Interviewer: The target is a DUF5716 family protein from Clostridiaceae, possibly just one domain of it.

Target sequence: MDGLIIGLDLCDAYTRICCHDREKSWSIPTVICKKKDEEAWYIGEEAYAYTLVGEGIIVDKLIKMVRKDGTATLGGTKYEGLDLLKLFLKKIIKLPMEEFFCEEIKELVITMQKVDTKLMDALMHCADSLGIEREKVHIISHTESFVYYVLSQKKGSLGQSGGRI

Starting binder: SLEALAGLSPEERRARQERFRRNAFSYLKRIEEENLPDEAIRARGKIDEHFKSGMLEREAYDIARGRVDRFLN

Predicted starting complex, target first:
């Protein structure tokens, strides 16, 4: 019965991530930075900080990059949008893991404004690379996430403290 | 609402605290076994936060903090 129930609202501007403790959520800029001269990656505000001091170059609009099969060259290496999105997701999912001292994911719900077949496939590939079983991953639009929230309230009418998405 | 989250029965609260304690000790065990000092530093901060919030009681906090401090020493 251990394991995190993670909600992740993915958008190119910001990504919001939360866990079954509703009092804790994070809003992280959807950006990534490779630190200069080493294999170290940073996301969000940390990525901006390293970029500001000249220790790396920021890459943004990762979802758009995946959709357009775009690339970015960082430190002489070419990365595809999917590579960068995988790294971003790997980093952001550490936030609830570190907060709650748990690395097991029981369920991952990814919400987005618009989901097409290409992005669906890309996100499932990302989840696979994180070692998350396919049955534990749900990718839904914002309209579907509202329905899921309503159904969740119906099943646990007094359980607002349950793992919310 | 937020009051409902804080309104756990004493039994429910103790169960959450015990589960949290077990998770913290298991997490530190992994850090120690895999020799992850950067993760240990971040875990130390989270251990302090959870003590302040009441999720880790004194005894669990003293054990967890002592473990992470020894690991980082």
């Amino acid at each position: 019965m251990d394991g995190l129930i993670i909600g992740l609202d993915l958008c190119d501007a910001y990504t919001r991530i939360c866990c079954h403790d509703r009092e804790k959520s994070w809003s992280i800029p959807t950006v990534i930075c490779k630190k200069k001269d080493e294999e170290a990656w940073y996301i969000g505000e940390e990525a901006y900080a390293y970029t500001l001091v000249g220790e790396g170059i920021i890459v943004d609009k990762l979802i758009k990059m995946v959709r357009k099969d775009g690339t970015a060259t960082l430190g002489g290496t070419k990365y595809e949008g999917l590579d960068l999105l995988k790294l971003f997701l790997k980093k952001i999912i550490k936030l609830p893991m570190e907060e709650f001292f748990c690395e097991e994911i029981k369920e991952l719900v990814i919400t987005m404004q618009k989901v097409d077949t290409k992005l669906m496939d890309a996100l499932m590939h990302c989840a696979d690379s994180l070692g998350i079983e396919r049955e534990k991953v749900h990718i839904i639009s914002h309209t579907e996430s509202f329905v899921y929230y309503v159904l969740s309230q119906k099943k646990g009418s007094l359980g607002q403290s349950g793992g919310r998405i | 609402s937020l009051e409902a989250l804080a309104g756990l029965s004493p039994e429910e609260r103790r169960a959450r605290q015990e589960r949290f304690r077990r998770n913290a000790f298991s997490y530190l065990k992994r850090i120690e076994e895999e020799n992850l000092p950067d993760e240990a530093i971040r875990a130390r901060g989270k251990i302090d936060e959870h003590f302040k919030s009441g999720m880790l009681e004194r005894e669990a906090y003293d054990i967890a903090r002592g473990r992470v401090d020894r690991f980082l020493n």

Designer: All structures and outcomes here come from computer prediction, so real binding may differ.

Interviewer: What does R19E do in the binder's first helix?

Designer: Predicted affinity is higher. The binder's Arg19 only grazes the target's Asp2, whereas Glu19 forms a salt bridge with the target's Arg22. That gain seems to outweigh putting like charges together, both at Asp2 and where the binder's Arg16 now nears the same arginine. This mutant becomes the template.

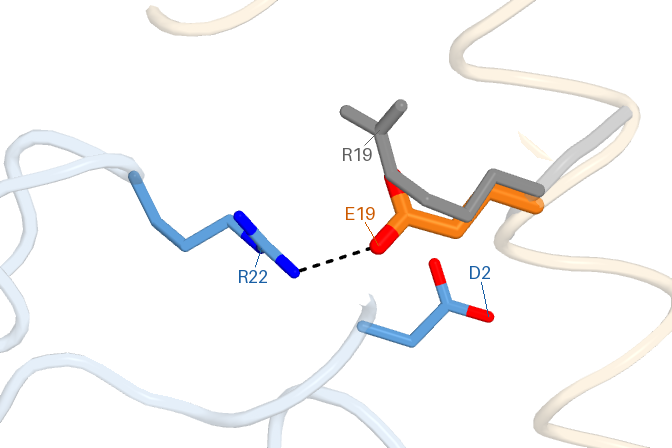
R19E beside the target's Asp2 and Arg22, with the old side chain gray, the new one orange and target residues blue. Here and below, any dashes link polar atoms that lie close in one sampled model; some don't hold up in repeat predictions, and the text doesn't count them.

Interviewer: And R30D, farther along that helix?

Designer: It is predicted to impair binding severely. The binder's Arg30 lies against the target's Glu103 and forms a salt bridge with it. Aspartate, short and probably repelled, makes no lasting contact. The binder also shifts, and its Arg42 stops packing against the target's Glu98. We keep the template.

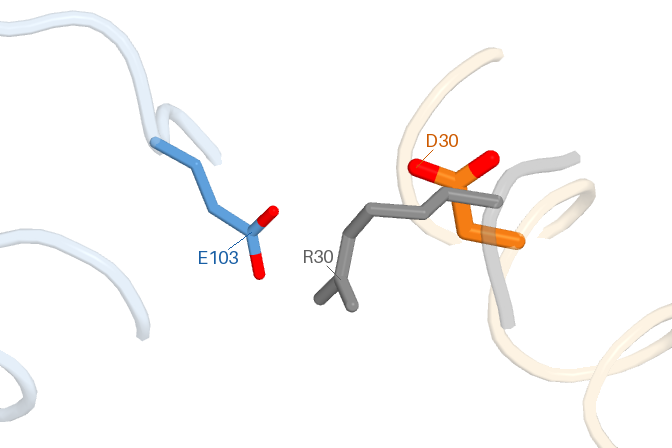
R30D with the target's Glu103.

Interviewer: What about A24L in the first helix, with S53D in the second?

Designer: This mutant is expected to be a stronger binder. Position 24 touches the target's Phe101 before and after, and leucine offers the ring more hydrophobic surface. Position 53 has no steady contact either way. The binder's His50 leaves Phe101 and gains a hydrogen bond to the target's Glu99. Leucine is a plausible cause, but the swaps come together, so neither can claim the credit. Both enter the template.

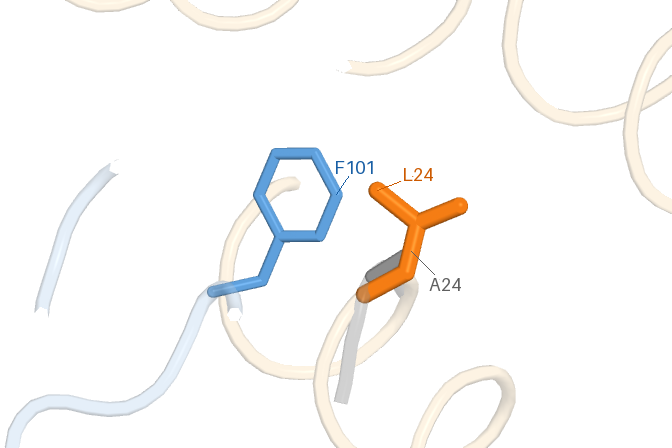
A24L with the target's Phe101.

Interviewer: How does K46L fare in the second helix?

Designer: Predicted affinity is much lower. The binder's Lys46 packs against the target's Glu99 and Phe101 while forming a salt bridge to Glu99. With leucine, the binder has no reliable placement. Hydrophobic bulk apparently cannot replace that charge pair, so lysine stays.

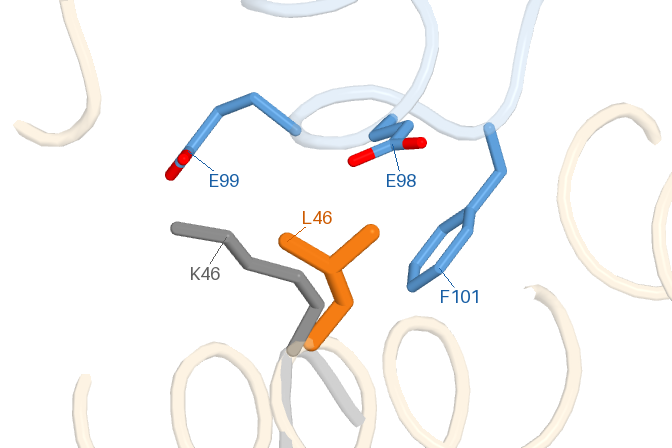
K46L overlaid on the template's pose, with the target's Glu98, Glu99 and Phe101.

Interviewer: Suppose we combine Y27W in the first helix with E49S in the second?

Designer: The pair is predicted to be very damaging. The binder's Tyr27 rests against the target's Phe101 and Glu103, while tryptophan keeps Phe101 but trades Glu103 for Glu98. Ser49 removes a like-charge encounter with the target's Glu99 and makes no steady contact itself. This mutant cannot separate the two effects, and neither swap is kept.

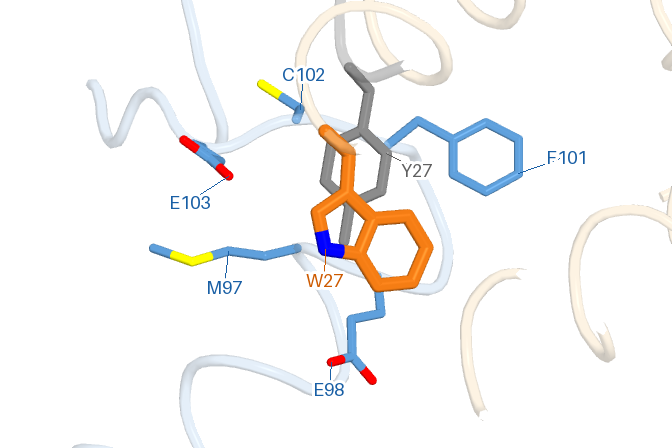
Y27W among the target's Met97, Glu98, Phe101, Cys102 and Glu103.

Interviewer: Then what about Y27W alone?

Designer: We expect a far weaker binder. Tyrosine's fit against the target's Phe101 and Glu103 gives way to an uncertain binding position. The larger ring may be hard to accommodate in this arrangement, and it could account for the previous loss without E49S. Tyrosine remains.

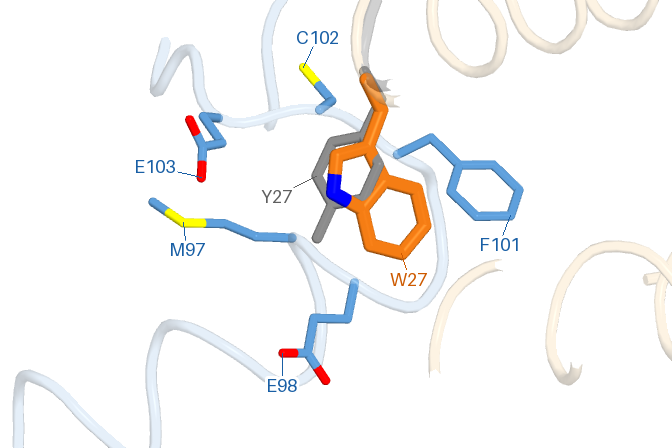
Y27W overlaid on the template's pose, with the target's Met97, Glu98, Phe101, Cys102 and Glu103.

Interviewer: Back at position 19, what does E19P do?

Designer: It is predicted to impair binding. Glutamate packs against the target's Asp2 and pairs with the target's Arg22, but proline merely brushes the target's Met1. The binder's His50 regains contact with Phe101, evidently without compensating. Losing the salt bridge probably matters, and proline may also strain the helix. Glu19 stays.

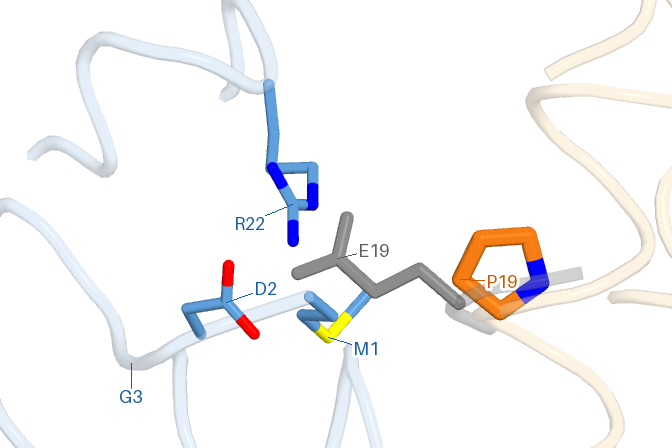
E19P near the target's Met1, Asp2, Gly3 and Arg22.

Interviewer: And R70A, in the third helix?

Designer: Predicted affinity is essentially unchanged. Neither arginine nor alanine makes steady contact with the target from there, which likely explains the indifference. The template stands.

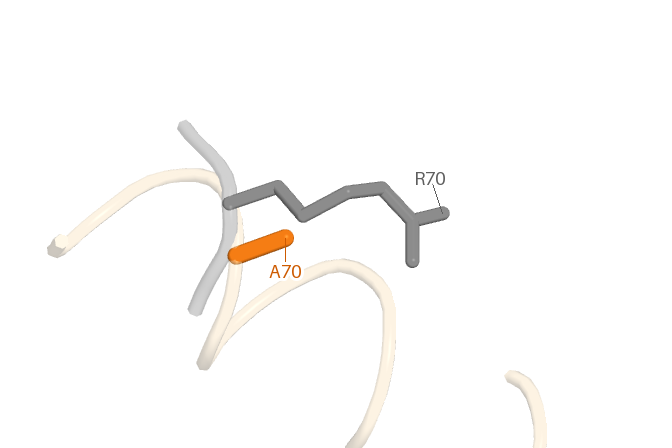
R70A, with no target residue close enough to draw.

Interviewer: What happens with F20L in the first helix?

Designer: The swap is predicted to be tolerated. Leucine packs against the target's Phe100 and Phe101 just as phenylalanine does, suggesting that hydrophobic contact matters more here than an aromatic ring. The binder's Ala4 and Arg16 pick up contacts with the target's Glu23, and His50 exchanges a hydrogen bond to Glu99 for contact with Phe101. With no net gain, we keep Phe20.

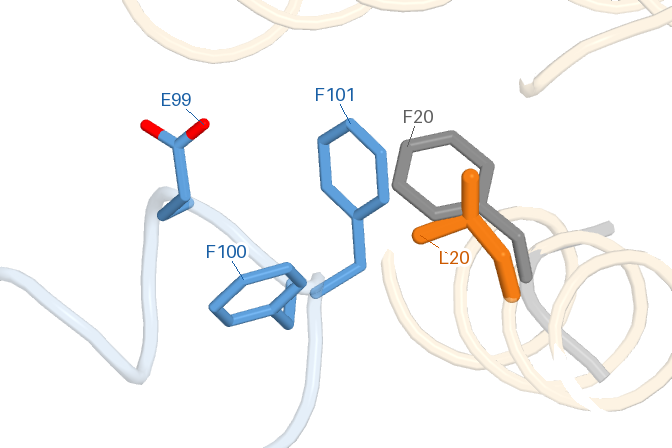
F20L beside the target's Glu99, Phe100 and Phe101.

Interviewer: How about K46R?

Designer: Arginine is expected to make a weaker binder. It retains lysine's contacts with the target's Glu99 and Phe101, and adds packing and a salt bridge with Glu98. Those contacts don't explain the decline, but they show that an extra charge pair guarantees nothing. Lysine is retained.

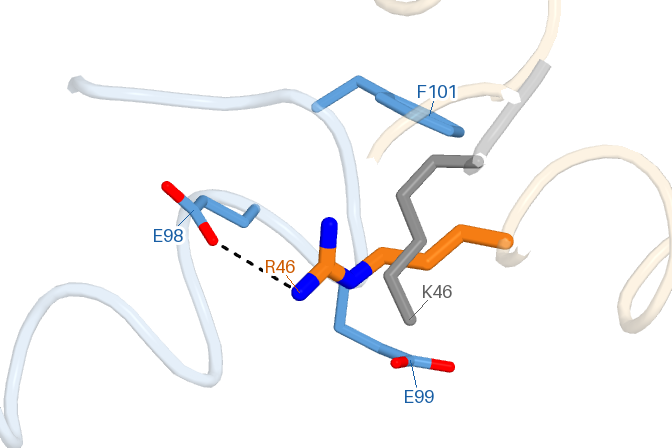
K46R with the target's Glu98, Glu99 and Phe101.

Interviewer: What of E3K, in the binder's opening loop, together with I47L in the second helix?

Designer: Predicted affinity hardly moves. Position 3 only skims the target's Glu23 with either charge. Leu47 has a fainter contact with the target's Phe101 than isoleucine does, while the binder's Asn23 gains contact with the target's Cys102. Small effects could be cancelling, and neither swap goes forward.

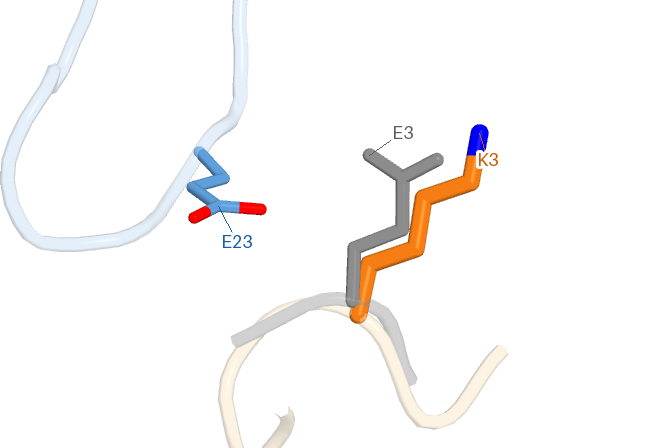
E3K near the target's Glu23.

Interviewer: And R30K?

Designer: It is predicted to be neutral. Lysine preserves both the packing and the salt bridge with the target's Glu103, and the binder's Glu39 no longer sits near that acid. Taken with R30D, this suggests position 30 needs a long, positive side chain, and either one will serve. The template keeps arginine.

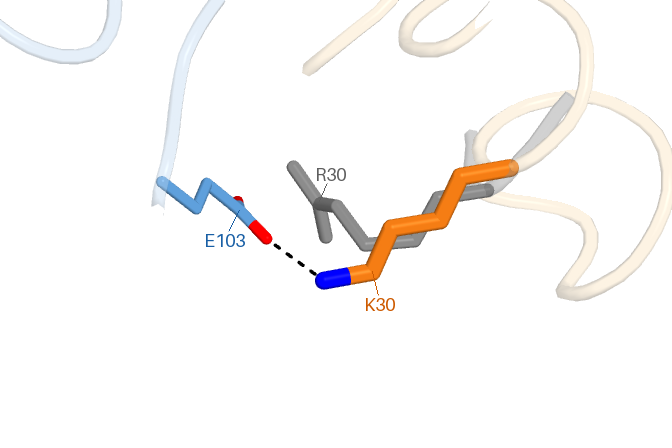
R30K with the target's Glu103.

Interviewer: What does N23M do in the first helix?

Designer: Predicted affinity falls sharply. The binder's Asn23 packs against the target's Phe101, whereas methionine only grazes the target's Arg22, Phe100, Phe101 and Cys102. The binder's Glu19 also moves from the target's Asp2 to a hydrogen bond with the backbone of Met1. The longer side chain may fit poorly despite being more hydrophobic, so asparagine stays.

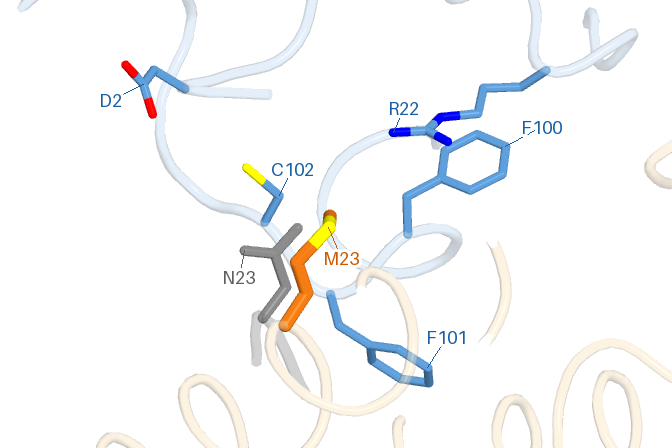
N23M among the target's Asp2, Arg22, Phe100, Phe101 and Cys102.

Interviewer: What if Y27W comes with G66A in the third helix?

Designer: That combination is predicted to impair binding greatly. Tyr27's contacts with the target's Phe101 and Glu103 give way to a complex with no dependable arrangement. The binder's Gly66 has no steady target contact to lose. Since tryptophan alone behaves similarly, we learn little about alanine, and we take neither.

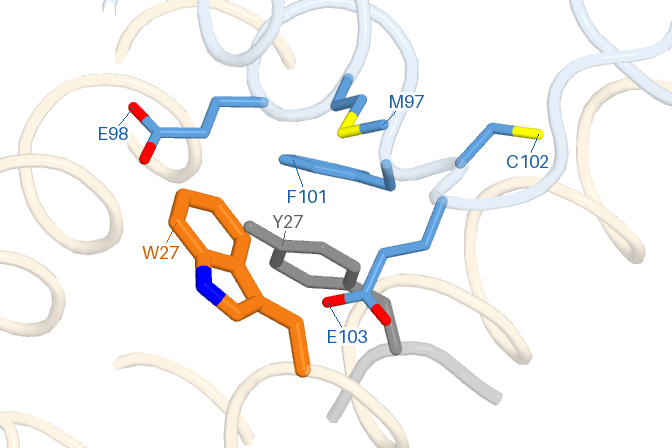
Y27W set against the target's Met97, Glu98, Phe101, Cys102 and Glu103.

Interviewer: How does L24Q compare with the template?

Designer: It is expected to be a much weaker binder. Glutamine still touches the target's Phe101, but a polar amide is presumably a poorer partner for the ring than leucine. The binder's Asn23 also loses Phe101, and His50 loses a hydrogen bond to the target's Glu99. We keep Leu24.

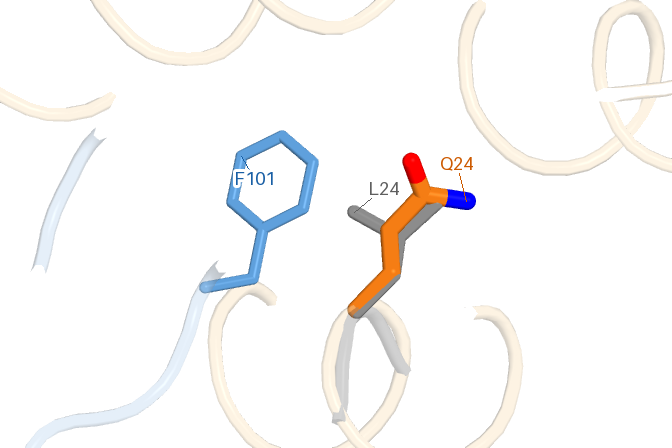
L24Q with the target's Phe101.

Interviewer: And Y27W with E3P in the opening loop?

Designer: Together they are predicted to be tolerated, with no clear gain. Pro3 packs against the target's Glu23, which glutamate only skims. The binder shifts, and Trp27 adds the target's Met97, Glu98 and Cys102 to tyrosine's partners, Phe101 and Glu103. The binder's Glu39 now lies near Glu98 instead of Glu103. Perhaps the shift makes room for tryptophan, though we have no mutant with proline alone. The template is unchanged.

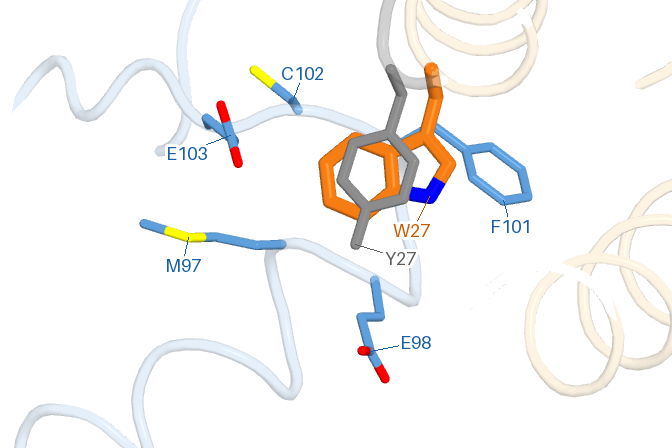
Y27W surrounded by the target's Met97, Glu98, Phe101, Cys102 and Glu103.

Interviewer: What does K46G do?

Designer: It is predicted to be highly damaging. Glycine removes the side chain that packs against the target's Phe101 and pairs with Glu99, and the binder finds no convincing position. It may loosen the helix too. With leucine and arginine also falling short, lysine seems to offer a particular combination of charge and shape, and it stays.

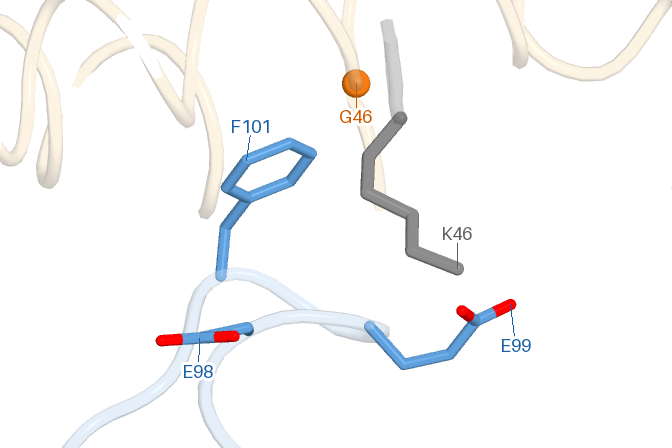
K46G overlaid on the template's pose, with the target's Glu98, Glu99 and Phe101.

Interviewer: Which design comes out best overall?

Designer: The template carrying R19E, A24L and S53D. Its predicted affinity is far higher than the starting binder's, and its interface is modelled with confidence.

Final binder: SLEALAGLSPEERRARQEEFRRNLFSYLKRIEEENLPDEAIRARGKIDEHFKDGMLEREAYDIARGRVDRFLN

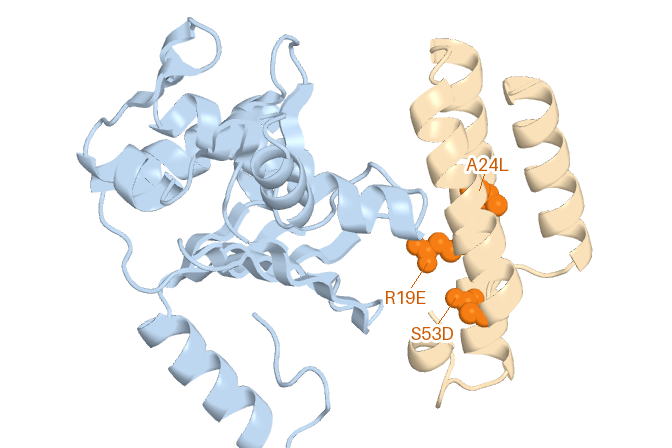
The whole final complex, with the target pale blue, the binder pale orange and side chains that differ from the start as orange spheres.

Interviewer: So what does this target want from a binder?

Designer: The predictions favor a snug fit around the target's Phe101, supplied by the binder's Phe20, Asn23, Leu24, Tyr27, Lys46 and Ile47. Position 20 accepts phenylalanine or leucine, while 23 prefers compact asparagine, 24 hydrophobic leucine and 27 tyrosine.

Around that patch, they favor complementary charges: lysine at 46 for the target's Glu99, arginine or lysine at 30 for Glu103, and glutamate at 19 for the target's Arg22. The binder's Arg42 also pairs with Glu98, and His50 hydrogen-bonds to Glu99, though neither is swapped here.

The predictions argue against replacing Lys46, even with arginine, and against aspartate at 30, glutamine at 24, methionine at 23 and proline at 19. Tryptophan at 27 is best avoided too, since it only breaks even alongside E3P, with the binder shifted.